The target is a GATA-type domain-containing protein from Sutterellaceae.

Target sequence: MNPNVTENLVCPVCKGRLGWNAESEEFLCTACGLAFAVRDGIPDMIAHDAREMTEEELEELRLKEKKAEASAARL

Starting nanobody, numbered sequentially along the chain: EVQLVESGGGVVQPGGSLRLSCAASGSIPSIPLMYWYRQAAGIERELIATISDLRSAKYVDSVKGRFTISRDNSENTMYLQMNSLRAEDTGLYYCAAIGEVRGGMLLYWGQGTLVTVSS

Computed backbone of the complex, before any changes:
């Protein structure tokens, strides 16, 4: 195998896509409501260590994702 | 598709300096994390430095104070300034990145650039 093989970074619970919040340095799974911190430069992709996002936080992110998808589709 | 291309490796004497570059090509909405790894003969690839898109750089102890990671987000290019090089710094230096693409977050690897520090 070529050492340059590309790997997917996915939610460890649902295997879904992740978002990124640069200010908090967290990978976000909106479907599970989990935020995964970066520790020493390495994503901590362990469900037990994940932060539970608040309902308000989740609602804001879902709206943001819908707006981003709509803008991309118009392009 | 993102492609990572390293450059800047070469042969240098102990105490010397080199500057490595890693250019990311392709259309990427964001690149959360970028990394430098190195691999000496006969050992596993090791992480030596990481940098986030806006926040911080981290280093392993063996390079702290001698190496500086930086990035230029407008050009999607990462750099590694290596000063006070030692024989034990010899190896293949790889860049890696986690980038956001339509299929999610992908981890990408470059092919490596060789650094030889010899007296």
């Amino acid at each position: 195998m070529n050492p340059n093989v590309t790997e997917n970074l996915v939610c460890p619970v649902c295997k879904g896509r992740l978002g990124w919040n640069a200010e908090s340095e967290e990978f976000l799974c909106t479907a599970c409501g989990l935020a995964f911190a970066v520790r020493d430069g390495i994503p901590d992709m362990i469900a037990h260590d994940a932060r539970e996002m608040t309902e308000e936080e989740l609602e804001e992110l879902r709206l943001k994702e819908k707006k981003a998808e709509a803008s991309a589709a118009r392009l | 598709e993102v492609q990572l291309v390293e450059s800047g490796g070469g042969v240098v004497q102990p105490g010397g300096s080199l500057r490595l570059s890693c250019a990311a090509s392709g259309s990427i909405p964001s690149i959360p994390l970028m990394y430098w790894y190195r691999q000496a003969a006969g050992i596993e690839r090791e992480l030596i430095a990481t940098i986030s898109d806006l926040r911080s750089a981290k280093y392993v102890d063996s390079v702290k104070g001698r190496f500086t990671i930086s990035r230029d987000n407008s050009e999607n290019t990462m750099y590694l300034q290596m000063n006070s090089l030692r024989a034990e710094d010899t190896g293949l230096y790889y860049c890696a990145a986690i980038g956001e693409v339509r299929g999610g977050m992908l981890l990408y690897w470059g092919q490596g650039t060789l650094v030889t520090v010899s007296s």

Every structure and effect described here is a computational prediction, and none has been checked by experiment.

The first variant changes Ser56 to Arg in the binder's CDR2, and predicted affinity is higher than for the starting design. Serine only grazes target Glu25, whereas arginine forms salt bridges with Glu23 and Glu25, rests against Glu23 and hydrogen bonds to its backbone. A long, positively charged side chain appears well suited to this acidic patch. The variant becomes the incumbent, the design on which further changes are made and against which they are judged.

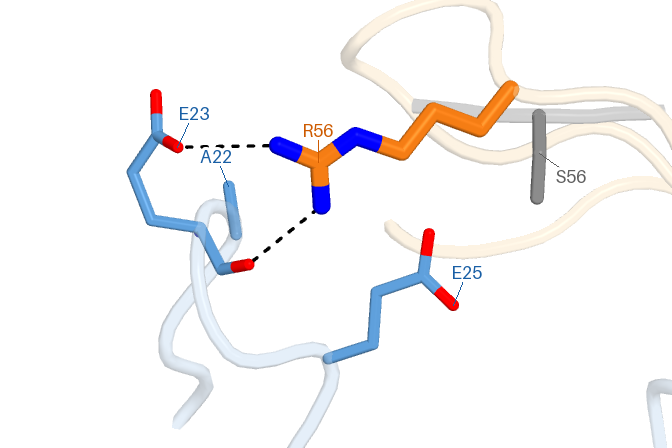
Ser56 to Arg near target Ala22, Glu23 and Glu25, with the old side chain in gray, the new one in orange and target residues in blue. These views use one predicted model apiece and draw its polar contacts as dashes; the text goes by what most predictions agree on, which may be fewer bonds.

Changing Ser52 to Arg, also in CDR2, makes predicted affinity much lower. The serine hydrogen bonds to target Glu25, but with arginine the binder cannot be placed reliably on the target. A nearby acid is thus no guarantee that a positive charge will help: this position may have room only for a short side chain. Ser52 stays.

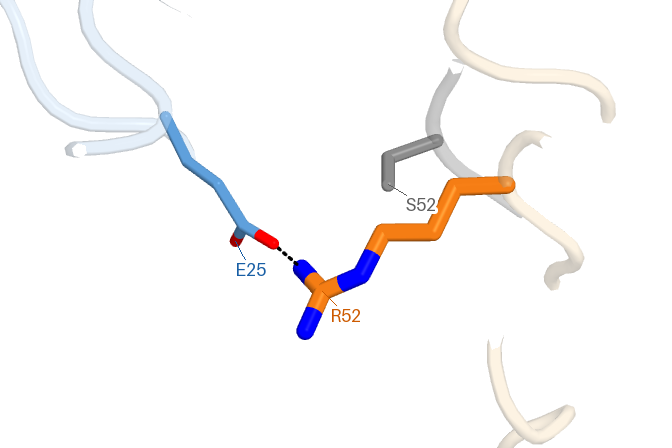
Ser52 to Arg, shown with target Glu25.

In CDR1, Leu33 to Tyr is combined with Tyr35 to Met, and predicted affinity decreases sharply. In the incumbent, Leu33 lies against a hydrophobic patch of target Trp20, Phe27 and Val38, while Tyr35 covers target Gly41 and hydrogen bonds to its backbone. The variant has no dependable pose. Tyrosine may crowd the patch, and methionine lacks the hydroxyl for that bond, but the effects cannot be separated. Neither change is kept.

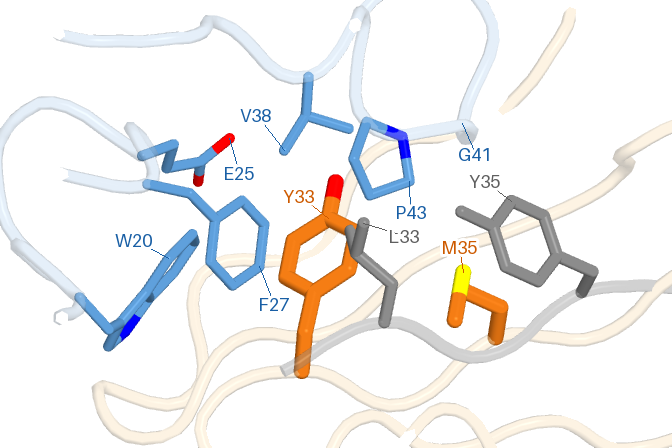
Leu33 to Tyr and Tyr35 to Met, with target Trp20, Phe27, Val38 and Gly41.

With Leu107 to Phe in CDR3, predicted affinity is essentially unchanged. The main-chain hydrogen bond to target Glu7 survives, although leucine's packing against that residue is lost. This suggests that the backbone bond matters more here than the exact hydrophobic side chain. The incumbent stands.

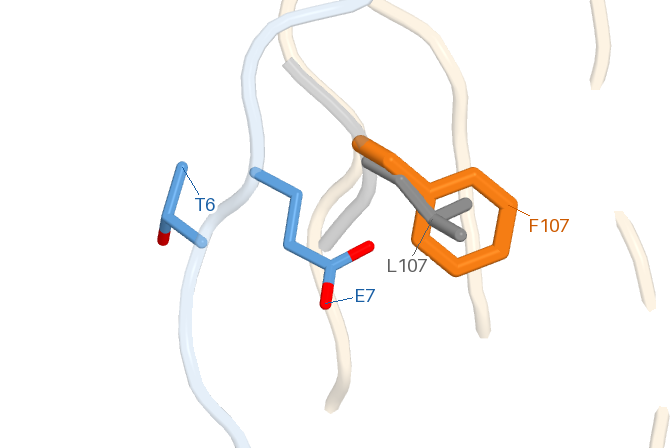
Leu107 to Phe beside target Thr6 and Glu7.

The next variant pairs Leu106 to Phe with Leu107 to Val in CDR3, and predicted affinity increases. Position 106 still lies against target Asn8, and position 107 keeps both its packing and its backbone bond with target Glu7. The unchanged partners leave the gain unexplained. A flat ring may cover Asn8 better, or valine may favor an extended backbone, but neither change is tested alone. Both join Arg56 in the new incumbent.

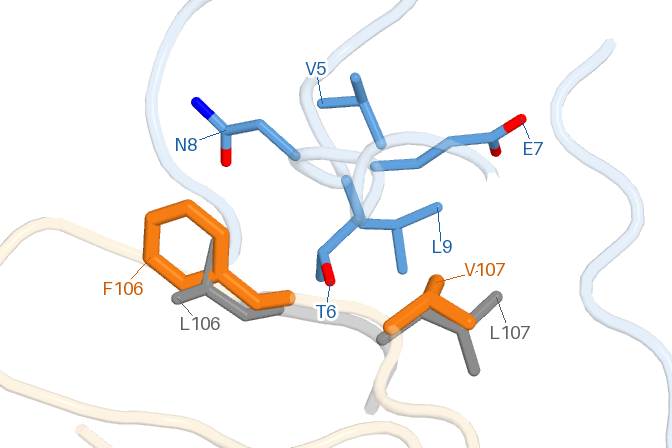
Leu106 to Phe and Leu107 to Val along target Val5 through Leu9.

When Leu33 to Thr and Tyr35 to Thr are made together in CDR1, predicted affinity is far lower. No reliable complex emerges. Threonine is smaller and more polar than leucine, so it probably covers target Trp20, Phe27 and Val38 poorly, and it lacks tyrosine's reach toward the backbone of target Gly41. The binder retains Leu33 and Tyr35.

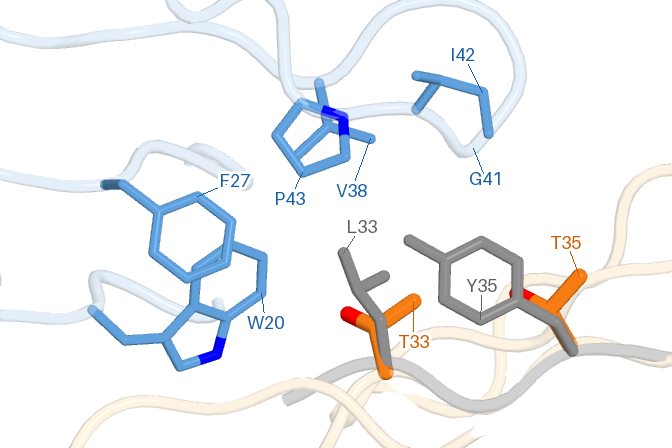
Leu33 to Thr and Tyr35 to Thr, laid onto the earlier design's pose, with target Trp20, Phe27, Val38 and Gly41.

Tyr35 to His in CDR1, together with Phe106 to Pro in CDR3, greatly decreases predicted affinity. Histidine keeps the hydrogen bond to target Gly41 but loses the packing, and proline only brushes target Glu7 and Asn8. Binder Pro32 loses contact with target Phe27, while binder Met105 trades packing against target Leu9 for Leu18 and gains a backbone hydrogen bond to Asn8. The smaller rings seem to loosen the fit, and proline may also distort CDR3. Both changes are dropped.

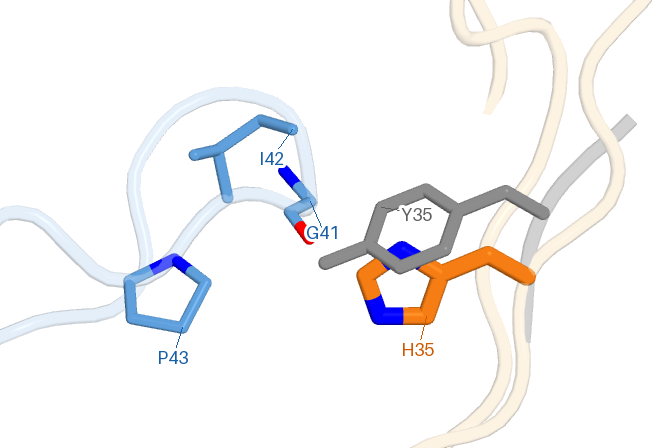
Tyr35 to His near target Gly41, Ile42 and Pro43.

Combining Pro32 to Met in CDR1 with Leu54 to Tyr in CDR2 gives much lower predicted affinity. Proline touches both target Trp20 and Phe27, whereas methionine touches only Trp20. Tyrosine keeps leucine's partners, target Ala22 and Glu23. Contacts appear elsewhere, including a salt bridge from binder Glu100 to target Arg17, but they do not make up the loss. Compact proline may fit the aromatic pair better, though this variant alone cannot apportion the cost. The incumbent is retained.

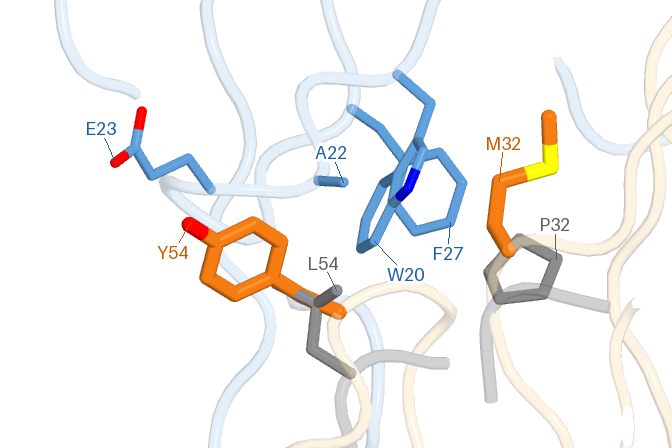
Pro32 to Met and Leu54 to Tyr, with target Trp20, Ala22, Glu23 and Phe27.

With Leu54 to Tyr alone, predicted affinity is lower. The ring still meets target Ala22 and Glu23, but binder Arg56 loses its hydrogen bond to the Glu23 backbone and leans on Glu25, and binder Leu33 shifts from target Trp20 to Pro43. The bulkier side chain may disturb the surrounding fit. Because the preceding pair costs more, Pro32 to Met probably carries a penalty of its own. Leu54 stays.

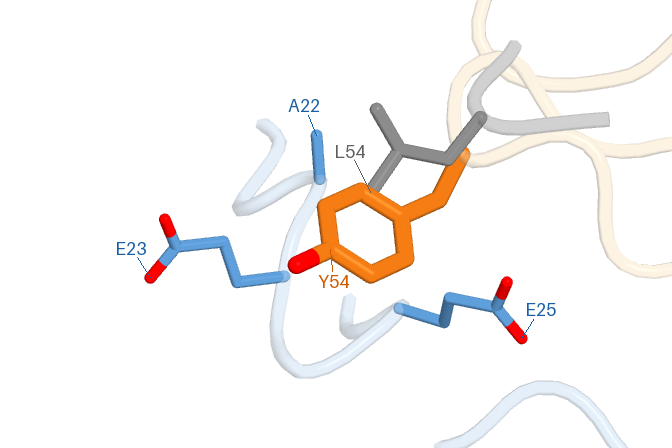
Leu54 to Tyr beside target Ala22, Glu23 and Glu25.

In CDR3, Val107 to Asn accompanies Tyr108 to Asn, and predicted affinity decreases steeply. The incumbent's Val107 packs and pairs its backbone with target Glu7, while its Tyr108 has no consistent target contact. The variant's placement is too uncertain to read new contacts. Asparagine could in principle make the same backbone bond, so the polar pair may instead unsettle the shape of the loop. Neither is carried forward.

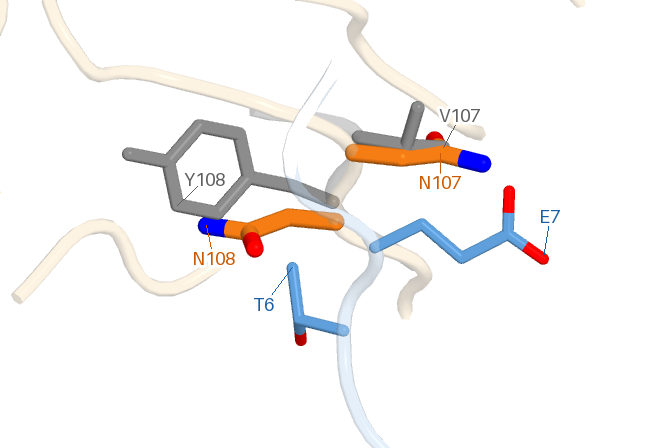
Val107 to Asn and Tyr108 to Asn, laid onto the earlier design's pose, with target Thr6 and Glu7.

Changing Gly103 to Arg in CDR3 leaves predicted affinity about level. Like glycine, the arginine makes only glancing contact with target Arg17. That target residue gains a salt bridge with binder Glu100 and a hydrogen bond with the backbone of binder Val101, yet there is no net benefit. Extra contacts in a model need not mean higher predicted affinity, and the change is not adopted.

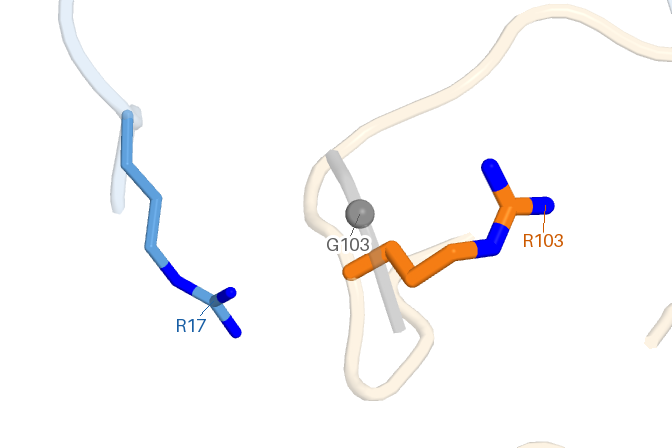
Gly103 to Arg, shown with target Arg17.

For Val107 to Phe, predicted affinity is comparable to the incumbent's. As before, phenylalanine at this CDR3 position preserves the backbone bond with target Glu7 and gives up the packing against it. Binder Tyr108 now also rests on target Thr6. Position 107 appears to accept hydrophobic side chains of quite different sizes, and valine remains.

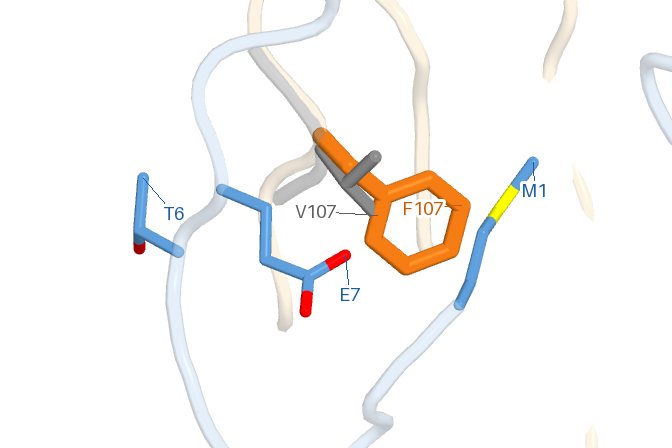
Val107 to Phe near target Met1, Thr6 and Glu7.

Pro32 to Trp in CDR1 brings a large decrease in predicted affinity. Proline nestles against target Trp20 and Phe27, whereas the tryptophan variant has no trustworthy pose. An aromatic patch does not always welcome another aromatic ring. Together with the methionine variant, this suggests that proline's compact shape or its backbone rigidity matters here, and Pro32 is kept.

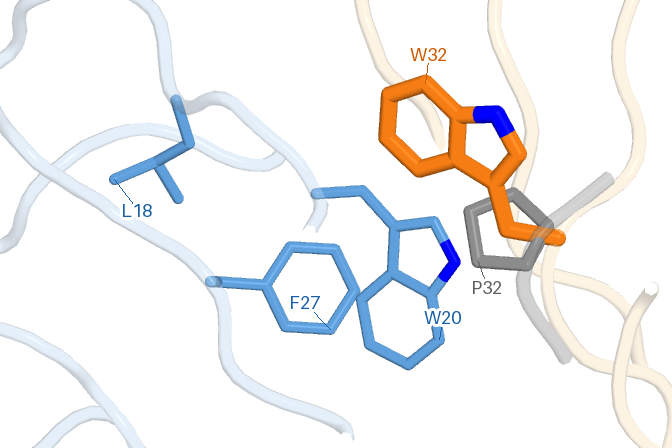
Pro32 to Trp, with target Leu18, Trp20 and Phe27.

The next variant carries Asp53 to Arg in CDR2 and Tyr108 to Arg in CDR3, and its predicted affinity is far lower. In the incumbent, Asp53 lies against target Trp20 and hydrogen bonds to it, while Tyr108 has no stable partner. The new complex cannot be modelled with confidence. Aspartate can accept a hydrogen bond from the indole NH and an arginine side chain cannot, which is a plausible cause, although losing Tyr108 may also contribute. Both changes are discarded.

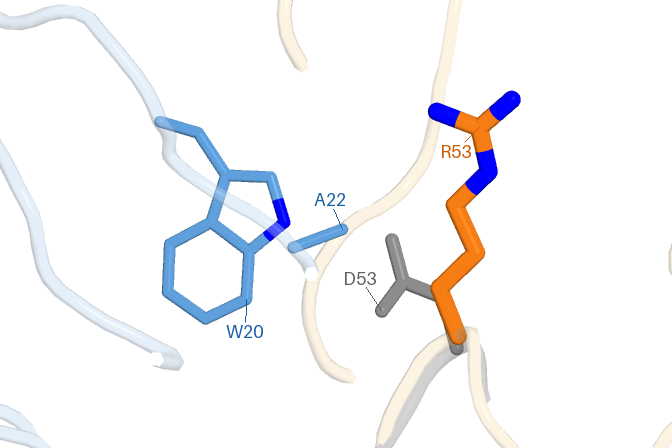
Asp53 to Arg near target Trp20 and Ala22.

Within CDR2, Leu54 to Asn is paired with Arg56 to Ser, and predicted affinity decreases. Asparagine replaces leucine's packing with hydrogen bonds to target Glu25 and the backbone of Ala22. Serine barely reaches Glu25, giving up arginine's salt bridges and its bond to the Glu23 backbone. Given the first variant, losing arginine probably accounts for at least part of the decrease, while asparagine's own effect is unknown. The incumbent holds.

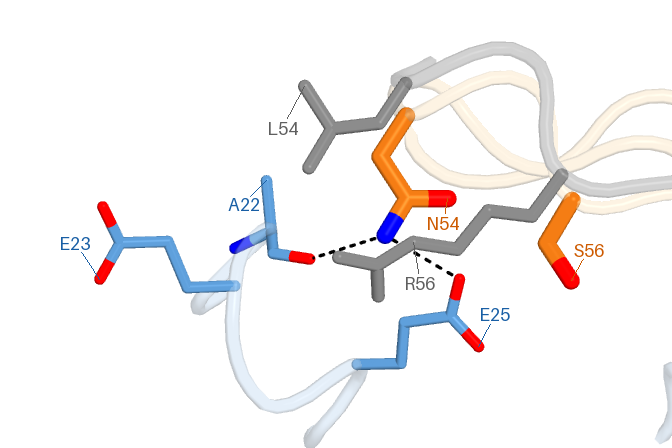
Leu54 to Asn and Arg56 to Ser, with target Ala22, Glu23 and Glu25.

Phe106 to Tyr in CDR3 makes no appreciable difference to predicted affinity. Either ring lies against target Asn8, and the added hydroxyl finds no new partner. The shared aromatic surface seems sufficient, so Phe106 is retained.

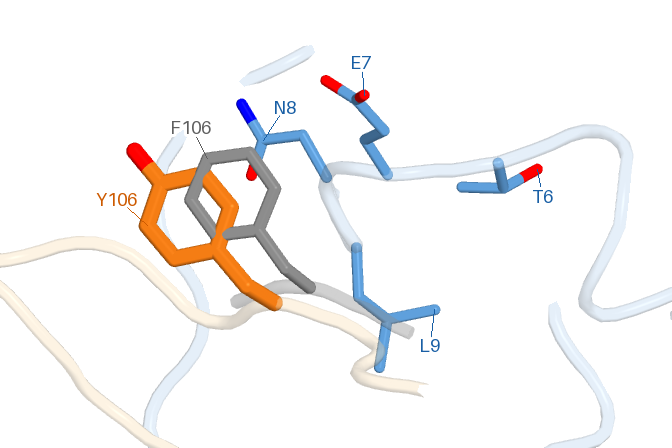
Phe106 to Tyr along target Thr6 through Leu9.

Pro32 to Gly and Tyr35 to Ala, made together in CDR1, leave predicted affinity much lower. The incumbent's proline rests on target Trp20 and Phe27, and its tyrosine covers target Gly41 and hydrogen bonds to that residue's backbone. Neither replacement holds a lasting contact with the target, and the binder settles into a different pose. The two original side chains may help anchor its orientation, and glycine may also make the loop more flexible, but each change's share of the loss is unknown. The incumbent keeps Pro32 and Tyr35.

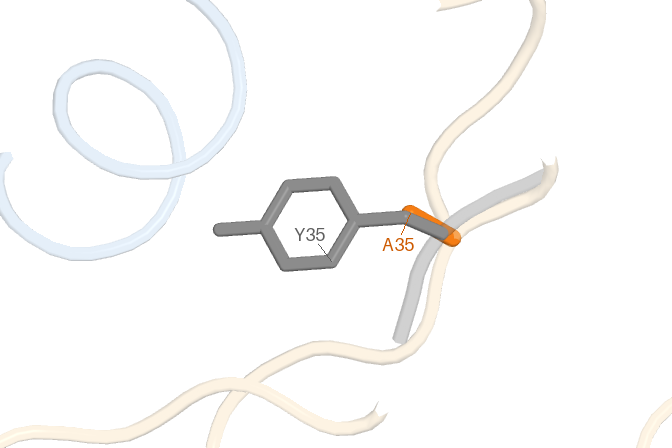
Tyr35 to Ala, with the old binder laid onto the new pose and no target residue close enough to be drawn.

With Gly99 to Ala and Gly103 to Asp, both in CDR3, predicted affinity is higher. Position 99 has no persistent target contact before or after, and position 103 still only skims target Arg17. Elsewhere in the binder, Glu100 gains a salt bridge and Val101 a backbone hydrogen bond with that arginine, and Tyr108 meets target Thr6. These contacts also arise in variants with unchanged predicted affinity, so they do not explain the gain by themselves. Replacing glycines may stiffen the loop, and aspartate may complement the charge of Arg17, but neither change is isolated. Both are carried forward.

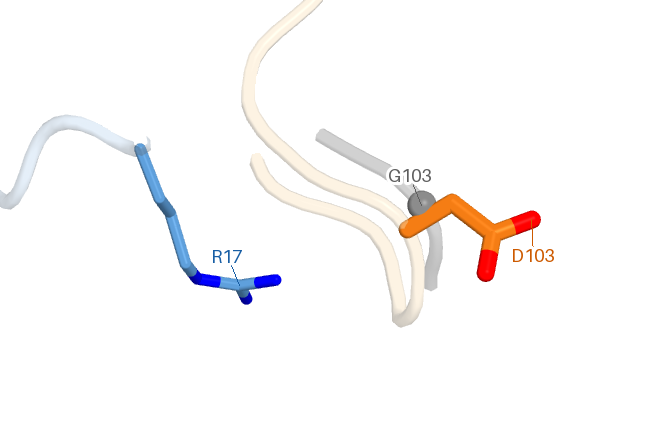
Gly103 to Asp, shown with target Arg17.

This incumbent is the best design overall, with much higher predicted affinity than the starting nanobody and a confidently modelled interface. It carries Ser56 to Arg, Gly99 to Ala, Gly103 to Asp, Leu106 to Phe and Leu107 to Val.

Final sequence: EVQLVESGGGVVQPGGSLRLSCAASGSIPSIPLMYWYRQAAGIERELIATISDLRRAKYVDSVKGRFTISRDNSENTMYLQMNSLRAEDTGLYYCAAIAEVRDGMFVYWGQGTLVTVSS

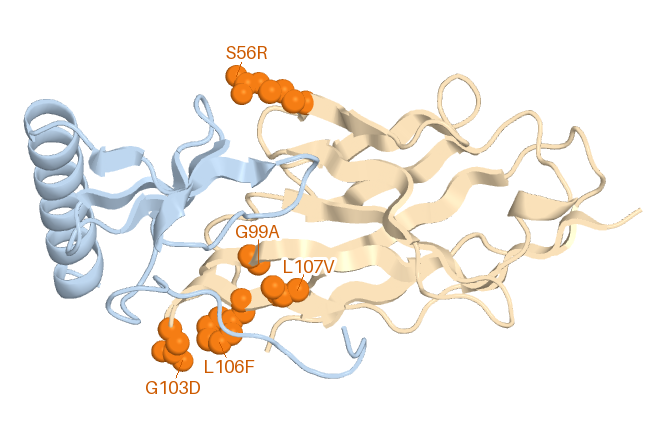
The whole final complex, with the target in pale blue, the binder in pale orange and side chains that differ from the start as orange spheres.

The predictions favor a binder that covers the target's hydrophobic face around Leu9, Trp20, Phe27, Val38 and Pro43 with closely fitting nonpolar side chains: compact Pro32 and aliphatic Leu33, supported by Ile98 and Met105, which are never varied. Beside that face, they favor tyrosine at binder position 35 to both cover and hydrogen bond target Gly41, and an acceptor such as Asp53 for target Trp20, although both positions are changed only in pairs. Near target Glu23 and Glu25, the preferred binder has a long positive side chain at 56, a small one at 52 and leucine rather than tyrosine at 54.

In CDR3, the models favor backbone pairing of binder positions 105 and 107 with target Leu9 and Glu7, an aromatic ring at 106 against target Asn8, and a hydrophobic residue at 107. Binder Ala99 and Asp103 are favored as a pair, in the stretch that meets target Arg17. The predictions argue against extra bulk at binder positions 32, 52 and 54, and against replacing Leu33 and Tyr35 together. They also disfavor the combinations that shrink Tyr35, put proline at 106, or pair the loss of Tyr108 with Asn107 or Arg53.